# Nanobody substitutions against an XRE family transcriptional regulator

The target was an XRE family transcriptional regulator from Pseudomonadota.

Target sequence: MSDDHIFRKRIECKLELDHVSKETGISAKLIRAIEKADKKPFSSVLSYKMTERKLDSYYAIKLNVSHKKNTIPSFLRSKIGSQ

Starting nanobody, numbered sequentially along the chain: QVQLVESGGGLVQAGGSLRLSCAVSGRILSVSGMGWFRQAPGKEREFVATISGSGSTTLYADSVKGRFTISRDTAKNMVFLQMNSLKIEDTALYYCAVDLYWDSSSSPKASEYDYWGQGTQVTVSS

The two are predicted to dock like this:
Amino acid sequence: MSDDHIFRKRIECKLELDHVSKETGISAKLIRAIEKADKKPFSSVLSYKMTERKLDSYYAIKLNVSHKKNTIPSFLRSKIGSQ
Amino acid sequence: QVQLVESGGGLVQAGGSLRLSCAVSGRILSVSGMGWFRQAPGKEREFVATISGSGSTTLYADSVKGRFTISRDTAKNMVFLQMNSLKIEDTALYYCAVDLYWDSSSSPKASEYDYWGQGTQVTVSS
């Protein structure tokens, strides 16, 4: 189905869109477009993908900092599969 | 899935006050924007007020500035609209709504809101 992983990461980090815009320098309009998988505001598919990658990198750092604030080490957060 | 339930509407005399409440289900809403819209008979749905997920930023339609106050209780997933100095032209069905992608730079439009309540009627009599 559609890939909304950037939106899900923002929700997981509990960040508002304006906050992400301020910290990344990416306009709120473009972040919203990425979160909705809307390529129209972008000049090219490459521009879209580069912006998406910048957001992925931003969230990777945020999630790593969030894990360090928890008392539970990150290796204990792995999913236990119910297969 | 998100469910919104408005309450607090009713009949009130001009110059009076009402407080509308909106209970919203789901944890995802702690960072989502909330809005109030209204629709009077024979008119299009119009923006009333909006508030950021944190509650730090608010925006009002010119017609209600100084009379209405939007607020939220993030811990309880509730949003409120305090309506003071009510006028006959405030008579409408009031809706609360959620914008999952809210930001302070865009004009509030009904088309930007993803989930809606069924509305609560406010009737202002002379």
């Amino acid at each position: 189905m559609s890939d909304d992983h950037i939106f899900r990461k923002r929700i997981e980090c509990k960040l508002e869109l304006d906050h992400v815009s301020k910290e990344t320098g990416i306009s709120a309009k473009l972040i919203r477009a990425i979160e909705k998988a809307d390529k129209k505001p972008f000049s090219s598919v490459l521009s879209y993908k580069m912006t998406e990658r910048k957001l992925d990198s931003y969230y990777a750092i945020k999630l790593n900092v969030s894990h360090k604030k928890n008392t539970i080490p990150s290796f204990l957060r792995s999913k236990i599969g119910s297969q | 899935q998100v469910q919104l339930v408005e309450s607090g509407g009713g009949l009130v005399q001009a110059g009076g006050s009402l407080r509308l409440s909106c209970a919203v289900s789901g944890r995802i809403l702690s960072v989502s924007g909330m809005g109030w819209f209204r629709q009077a008979p024979g008119k299009e749905r119009e923006f009333v007020a909006t508030i950021s997920g944190s509650g730090s930023t608010t925006l009002y339609a010119d017609s209600v500035k100084g009379r209405f106050t939007i607020s939220r209780d993030t811990a309880k997933n509730m949003v409120f609209l305090q309506m003071n100095s009510l006028k006959i032209e405030d008579t409408a069905l009031y809706y609360c709504a959620v914008d999952l992608y809210w930001d302070s730079s865009s004009s509030p439009k009904a088309s930007e809101y993803d989930y809606w309540g069924q509305g609560t009627q406010v009737t202002v009599s002379s």

All structures and binding outcomes here were predicted by a model, not measured.

## Trial 1: Asp103→Asn

The Asp103→Asn variant was predicted to engage the target more strongly than the starting design did. In CDR3, Asp103 had packed against target Leu17 and Ala28 and formed a salt bridge with target Arg32, but it also sat near the target's negative Asp18. Asn kept only the Ala28 contact, and binder Glu112 lost its salt bridge to target Lys36. Relief from charge repulsion apparently outweighed these losses. The variant became the parent, the design on which further substitutions were made.

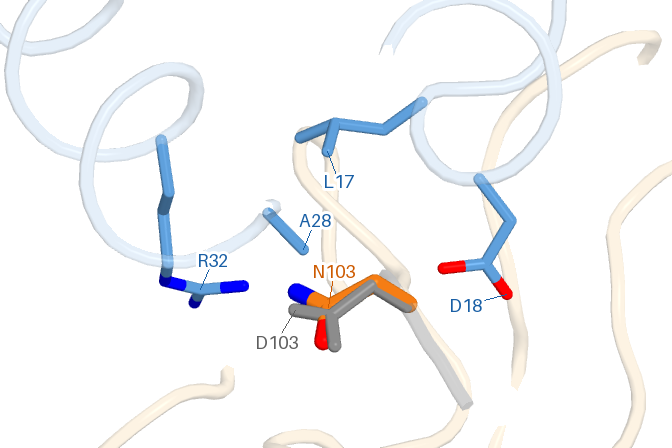
Asp103→Asn, with the old side chain in gray, the new one in orange, and target Leu17, Asp18, Ala28 and Arg32 in blue. Throughout, dashed lines are the polar contacts of just the one model drawn; a bond that most other predictions lack is treated as absent in the text.

## Trial 2: Tyr101→His + Asn103→Val

Under Tyr101→His + Asn103→Val, the modelled interface became stronger. His101 kept the tyrosine's contacts with target Phe7, Arg32, Glu35 and Lys36 and added a hydrogen bond to Glu35. Val103 reached target Leu17 as well as Ala28, nonpolar neighbours that suit its side chain. Binder Glu112 also regained its bridge to target Lys36. Either substitution could have supplied the gain, and both were carried forward.

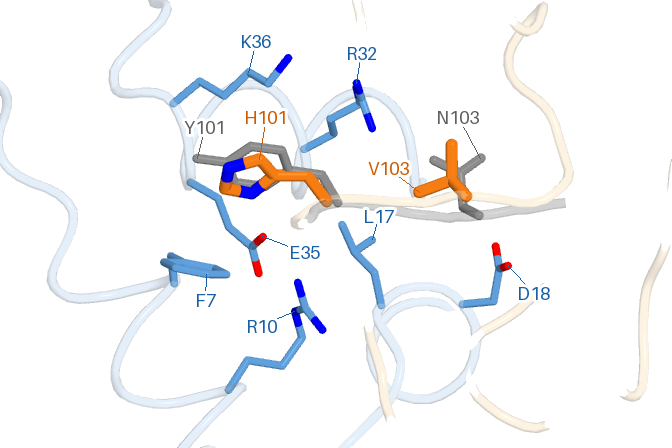
Tyr101→His + Asn103→Val, with target residues including Phe7, Leu17, Arg32 and Glu35.

## Trial 3: Ser54→Gln

According to the model, Ser54→Gln likely had little effect on binding. This CDR2 position kept its backbone hydrogen bond to target Glu16, and the longer glutamine also rested against that residue. Binder Val31 gained contacts with target Arg10 and Ile11, while binder Glu112 lost its bridge to target Lys36. These shifts may have cancelled out, and Ser54 stayed.

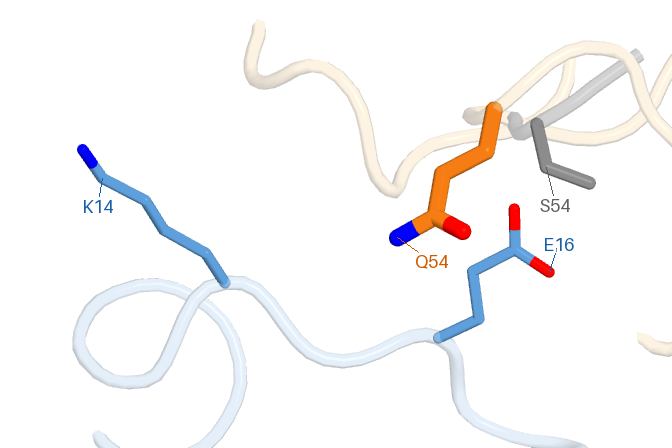
Ser54→Gln beside target Lys14 and Glu16.

## Trial 4: Trp102→Met

Trp102→Met was predicted to be highly detrimental to binding relative to the parent. The CDR3 tryptophan had only grazed target Leu17, Asp18 and Arg32. Methionine grazed just Arg32, and binder Ser104 lost a hydrogen bond to target Asp18. Such light contacts hardly explained so large a drop, so the aromatic ring may have been supporting the loop's shape. Trp102 was retained.

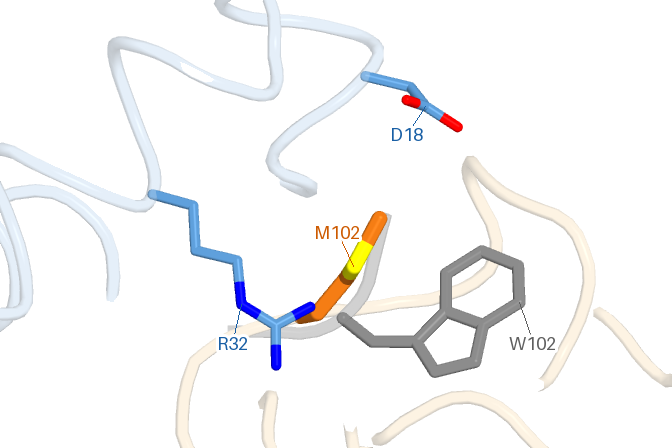
Trp102→Met near target Asp18 and Arg32.

## Trial 5: Ser54→Gln + Trp102→Tyr + Glu112→Asp

Ser54→Gln + Trp102→Tyr + Glu112→Asp left the predicted affinity about level with the parent's. Gln54 again lay against target Glu16, and Tyr102 made the same glancing contacts as tryptophan. In CDR3, Glu112 had formed salt bridges with target Arg32 and Lys36, whereas the shorter Asp112 bridged only to Arg32 and packed against it. None of the substitutions was adopted here.

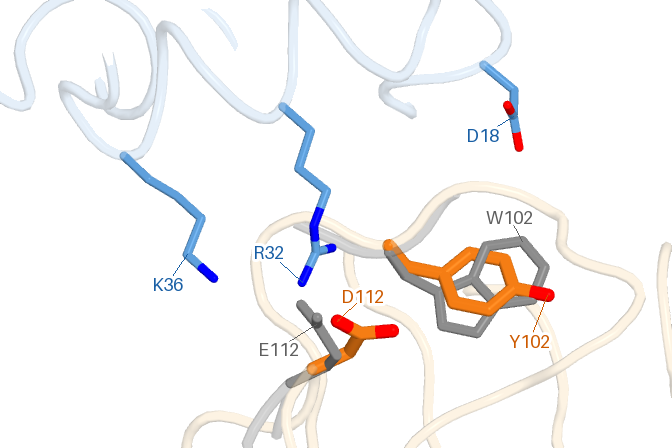
Glu112→Asp and Trp102→Tyr with target Asp18, Arg32 and Lys36.

## Trial 6: Ser52→Phe + Ser54→Ala + Ser105→Asp

With Ser52→Phe + Ser54→Ala + Ser105→Asp, the binder's modelled hold loosened sharply, and it could no longer be placed reliably on the target. In the parent, Ser52 had brushed target Glu16, Ser54 had made a backbone hydrogen bond to it, and Ser105 had brushed target Ala28. A bulky ring in CDR2 or a new charge in CDR3 might have been disruptive, but the cause was not isolated. The parent stood.

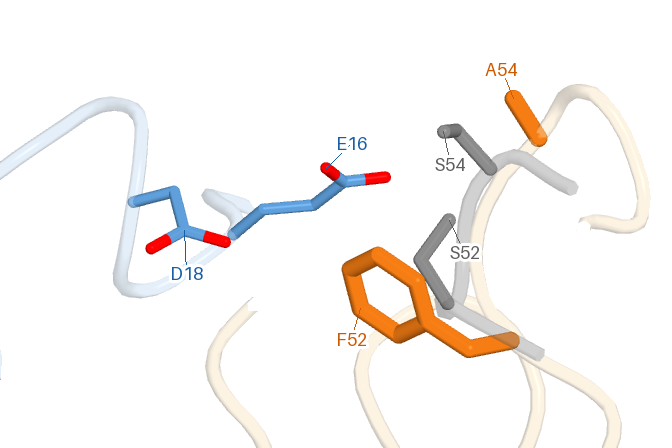
Ser54→Ala and Ser52→Phe near target Glu16 and Asp18.

## Trial 7: Glu112→Asp

The Glu112→Asp variant was expected to engage the target about as strongly as the parent did. Aspartate preserved the salt bridge and backbone hydrogen bond to target Arg32 but gave up the bridge to target Lys36. That suggested Lys36 was a dispensable partner for this acid. Glu112 remained for now.

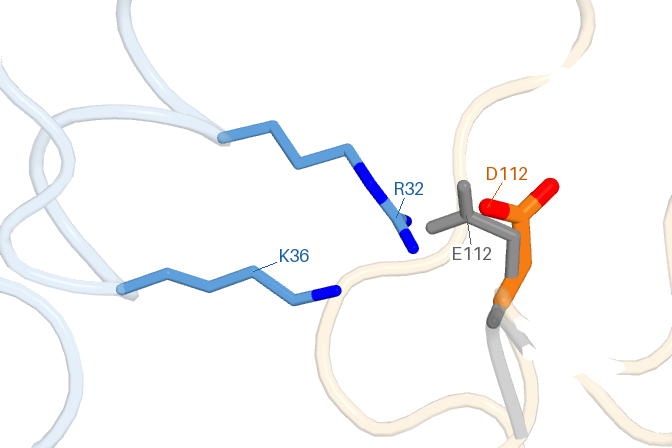
Glu112→Asp with target Arg32 and Lys36.

## Trial 8: Trp102→Tyr

Under Trp102→Tyr, the computed interface became neither clearly stronger nor weaker. Tyrosine skimmed target Leu17, Asp18 and Arg32 just as tryptophan had. Set beside the methionine result, this suggested that the position needed an aromatic ring, though not necessarily the largest one. The parent was unchanged.

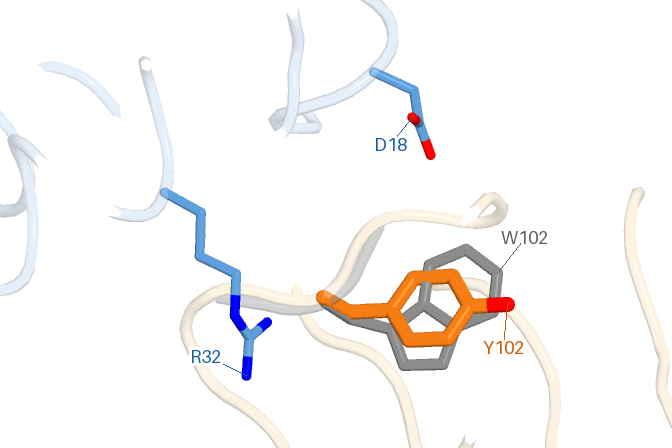
Trp102→Tyr near target Asp18 and Arg32.

## Trial 9: Ser54→Thr + Leu100→Phe + Ser105→Thr

From what the model said, Ser54→Thr + Leu100→Phe + Ser105→Thr likely diminished binding. Thr54 added packing and a hydrogen bond with target Glu16. In CDR3, Phe100 kept leucine's contact with target Phe7 and its backbone hydrogen bond to target Arg10. Thr105 lost the faint touch on target Ala28, and binder Glu112 lost its bridge to target Lys36. The contacts offered no clear explanation, and the set was dropped.

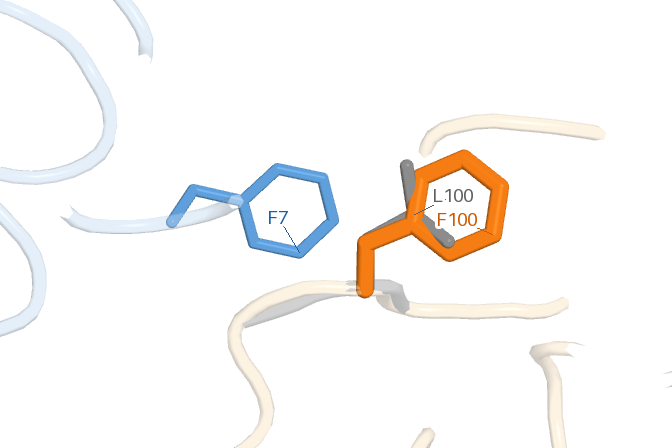
Leu100→Phe beside target Phe7.

## Trial 10: Leu29→Trp

Leu29→Trp was predicted to be roughly neutral for binding. Leu29, in CDR1, had rested on target Ile11, while tryptophan found no lasting contact with the target. That hydrophobic contact therefore seemed to contribute little. Leu29 was kept.

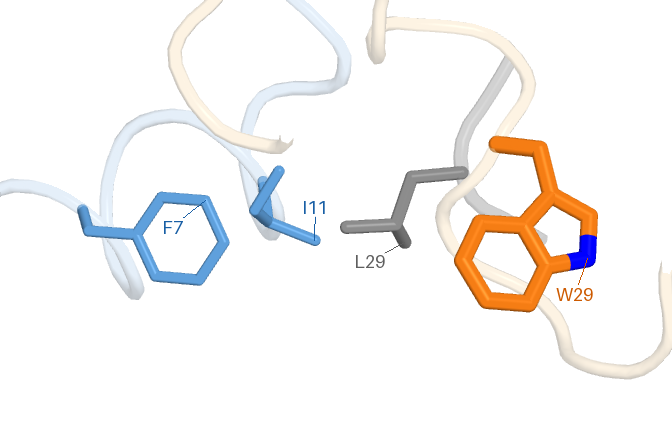
Leu29→Trp with target Phe7 and Ile11.

## Trial 11: Trp102→Tyr + Ser106→Arg + Glu112→Asp

Trp102→Tyr + Ser106→Arg + Glu112→Asp raised the predicted affinity above the parent's. In CDR3, Ser106 had made no stable target contact, but Arg106 packed against target Arg32 despite their shared positive charge. Binder Val103 and Asp112 now packed there too, and Asp112 kept the salt bridge to Arg32 while losing the one to target Lys36. Tyr102 retained its light contacts.

Tyr102 and Asp112 had each been neutral alone, which pointed toward Arg106, although it may have depended on them. The nearby acid could have offset its charge. All three substitutions entered the new parent.

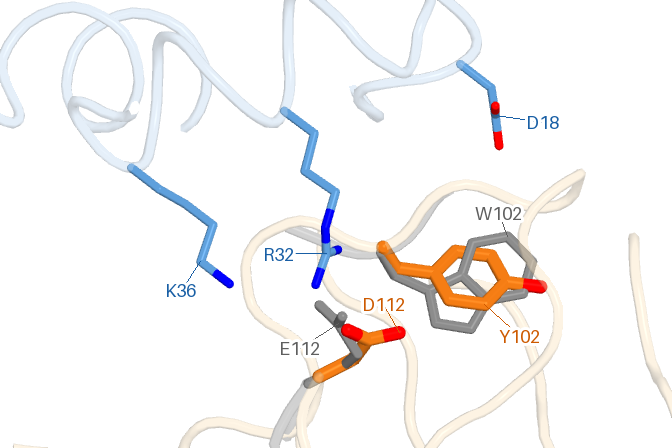
Glu112→Asp and Trp102→Tyr with target Asp18, Arg32 and Lys36.

## Trial 12: Tyr102→Leu + Ser104→Phe + Arg106→Lys

With Tyr102→Leu + Ser104→Phe + Arg106→Lys, the predicted hold became far looser, and no dependable binding pose emerged. The set removed the aromatic ring at 102, the Ser104 hydroxyl that had bonded to target Asp18, and the arginine lying against target Arg32. Losing the ring had already looked costly, but any of these could have contributed. The variant was discarded.

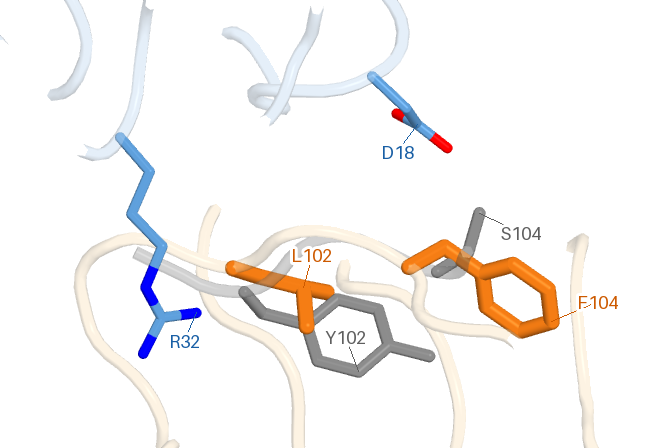
Tyr102→Leu and Ser104→Phe near target Asp18 and Arg32.

## Trial 13: Val31→Arg + Ser52→Arg + Leu100→Phe

The Val31→Arg + Ser52→Arg + Leu100→Phe variant was predicted to engage the target far less strongly than the parent, with no trustworthy pose. In CDR1, Val31 had nestled against target Ile11, Lys14 and Leu15, with a backbone hydrogen bond to target Arg10. A long, positive arginine plausibly fitted poorly there. Larger residues at 52, by target Glu16, and at 100, by target Phe7, may also have caused crowding. Nothing was carried forward.

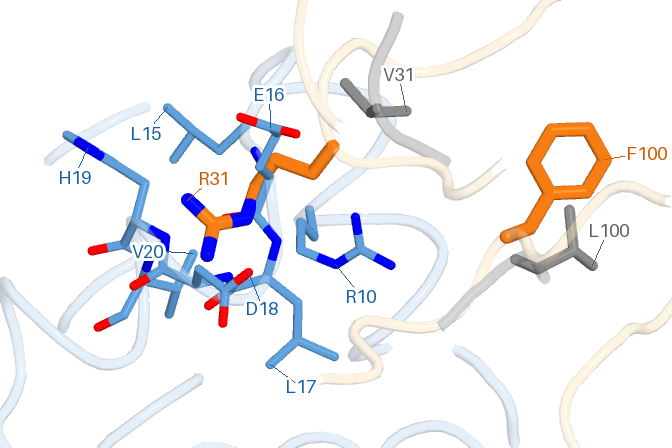
Val31→Arg and Leu100→Phe laid onto the earlier design's pose, with target Arg10 and the stretch from Leu15 to Val20.

## Trial 14: Gly53→Arg

Under Gly53→Arg, the modelled interface became much weaker. Arginine packed against target Glu16 and formed a salt bridge with it, but the backbone hydrogen bond that glycine had made there disappeared. Binder Val31 also lost contact with target Leu15. The close approach that glycine allowed CDR2 was probably worth more than the new charge pair, and Gly53 stayed.

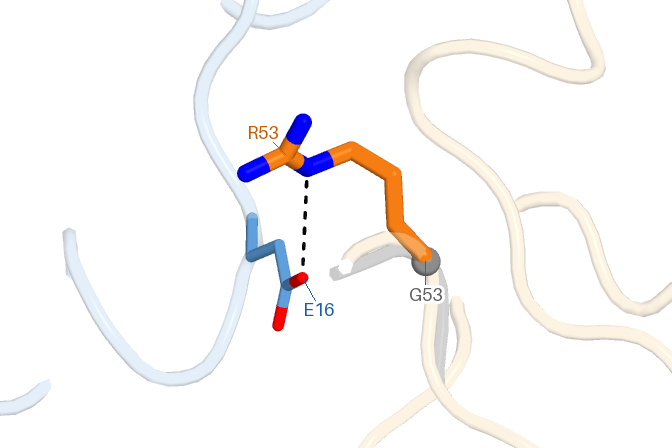
Gly53→Arg beside target Glu16.

## Trial 15: Asp99→Ser + Ser104→Gly

By the model's account, Asp99→Ser + Ser104→Gly likely diminished binding severely, leaving the complex without a reliable arrangement. Asp99, in CDR3, had formed a salt bridge with target Arg32, and Ser104 had hydrogen-bonded to target Asp18. The pair removed both the charge and the hydroxyl behind those interactions, so their effects could not be separated. The parent was retained.

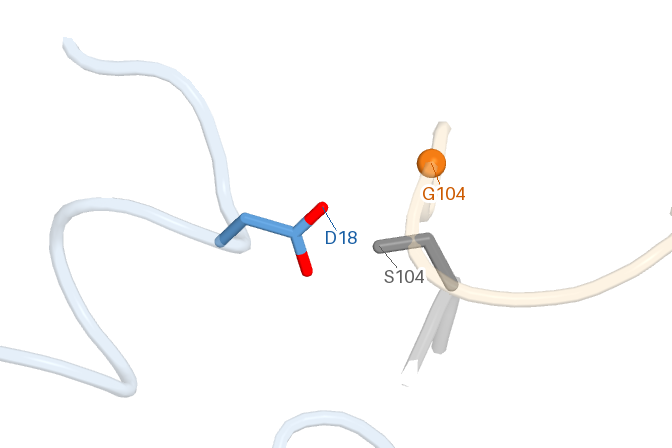
Ser104→Gly beside target Asp18.

## Trial 16: Ser30→Tyr + Asp99→Ser + Asp112→Arg

Ser30→Tyr + Asp99→Ser + Asp112→Arg was predicted to be very detrimental to binding, and the binder's placement became uncertain. Ser30, in CDR1, had only skimmed target Glu16, but Asp99 and Asp112 had both paired with target Arg32. Removing these acids and adding a positive charge plausibly turned attraction into repulsion, though the bulky tyrosine could also have interfered. The set was rejected.

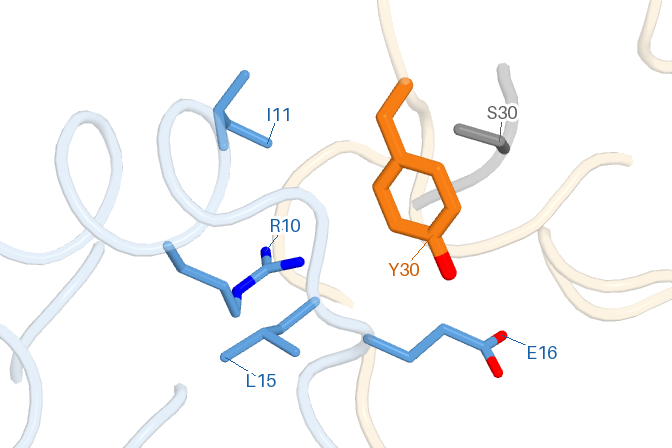
Ser30→Tyr laid onto the earlier design's pose, with target Arg10, Ile11, Leu15 and Glu16.

## Trial 17: Arg106→Met

Arg106→Met neither clearly raised nor lowered the predicted affinity. Methionine still packed against target Arg32, without the like-charge pairing, and also reached target Lys29. This suggested that a long side chain able to lie along Arg32 mattered more than its charge. Arg106 remained in the parent.

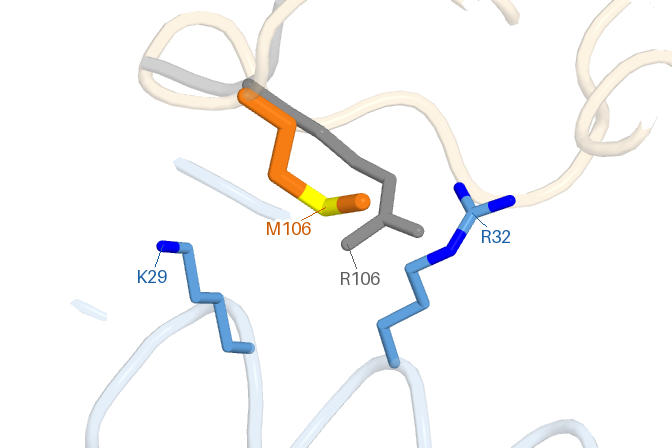
Arg106→Met with target Lys29 and Arg32.

## Trial 18: Leu100→Ile + Arg106→Leu

With Leu100→Ile + Arg106→Leu, the computed hold on the target loosened. Ile100 preserved the contacts with target Phe7 and Arg10, but the shorter Leu106 only brushed target Arg32. Binder Val31 lost its backbone hydrogen bond to target Arg10, while binder Asp112 gained a bridge to target Lys36. Reduced reach at 106 was a plausible cause, as was the altered branching at 100. Neither substitution was kept.

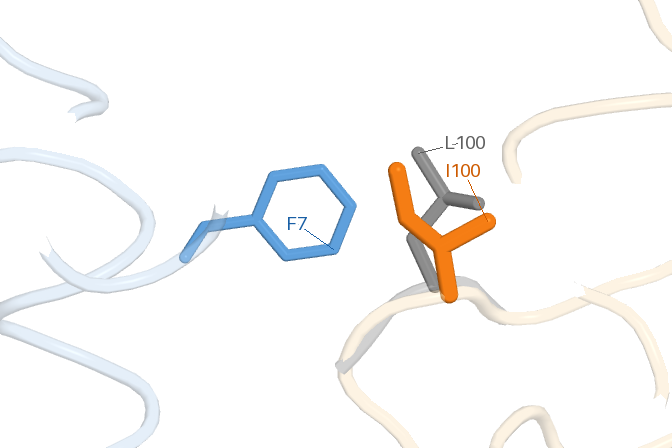
Leu100→Ile beside target Phe7.

## Trial 19: Ser54→Lys + Asp99→Gly + Arg106→Thr

The Ser54→Lys + Asp99→Gly + Arg106→Thr variant was expected to engage the target far less strongly than the parent, and the model found no convincing pose. It replaced the serine hydrogen-bonded to target Glu16, along with the acid and the long side chain that had met target Arg32. Every variant lacking Asp99 had fared this badly, although each carried other changes too. The parent stayed in place.

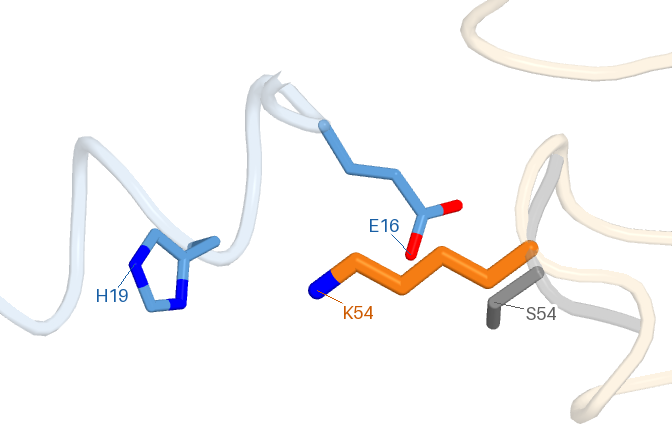
Ser54→Lys laid onto the earlier design's pose, with target Glu16 and His19.

## The final design

The best design came from trial 11 and differed from the start by Tyr101→His + Trp102→Tyr + Asp103→Val + Ser106→Arg + Glu112→Asp, all in CDR3. Its interface was modelled with confidence, and its predicted binding was far better than the starting nanobody's.

Final sequence: QVQLVESGGGLVQAGGSLRLSCAVSGRILSVSGMGWFRQAPGKEREFVATISGSGSTTLYADSVKGRFTISRDTAKNMVFLQMNSLKIEDTALYYCAVDLHYVSSRSPKASDYDYWGQGTQVTVSS

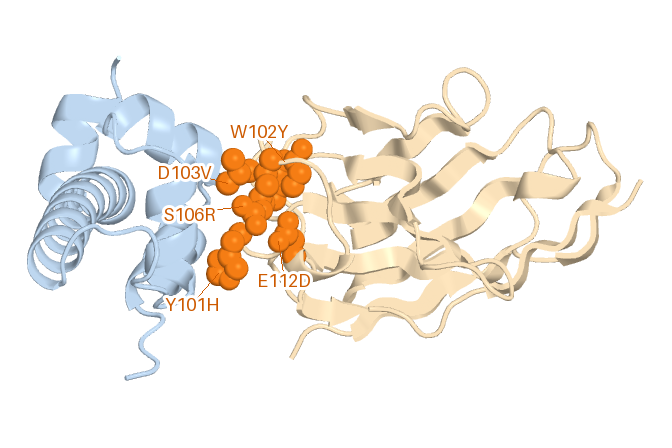
The final complex, with the target in pale blue, the binder in pale orange and the side chains that differ from the start as orange spheres.

## What this target wants from a binder

The predictions favored a CDR3 gathered around the target's helical Arg32. That meant acids at binder positions 99 and 112, with either Asp or Glu serving at 112, and a long side chain such as Arg or Met at 106. At 103 they favored an uncharged residue, with Val fitting against target Leu17 and Ala28. Position 102 appeared to need Trp or Tyr despite its light contacts.

The best design also placed Leu100 and His101 against target Phe7, with His101 hydrogen-bonding to target Glu35 and Ser104 to target Asp18. Along the target's Lys14 to Glu16 loop, it used a compact, hydrophobic Val31 and backbone hydrogen bonds from Gly53 and position 54, where Gln did about as well as Ser.

The predictions argued against an acid at 103, a non-aromatic residue at 102, and trading Gly53 for a bulky side chain, even one offering a salt bridge. Replacing binder Val31, Ser52, Asp99, Leu100 or Ser104 also looked risky, although that evidence came only from combined substitutions.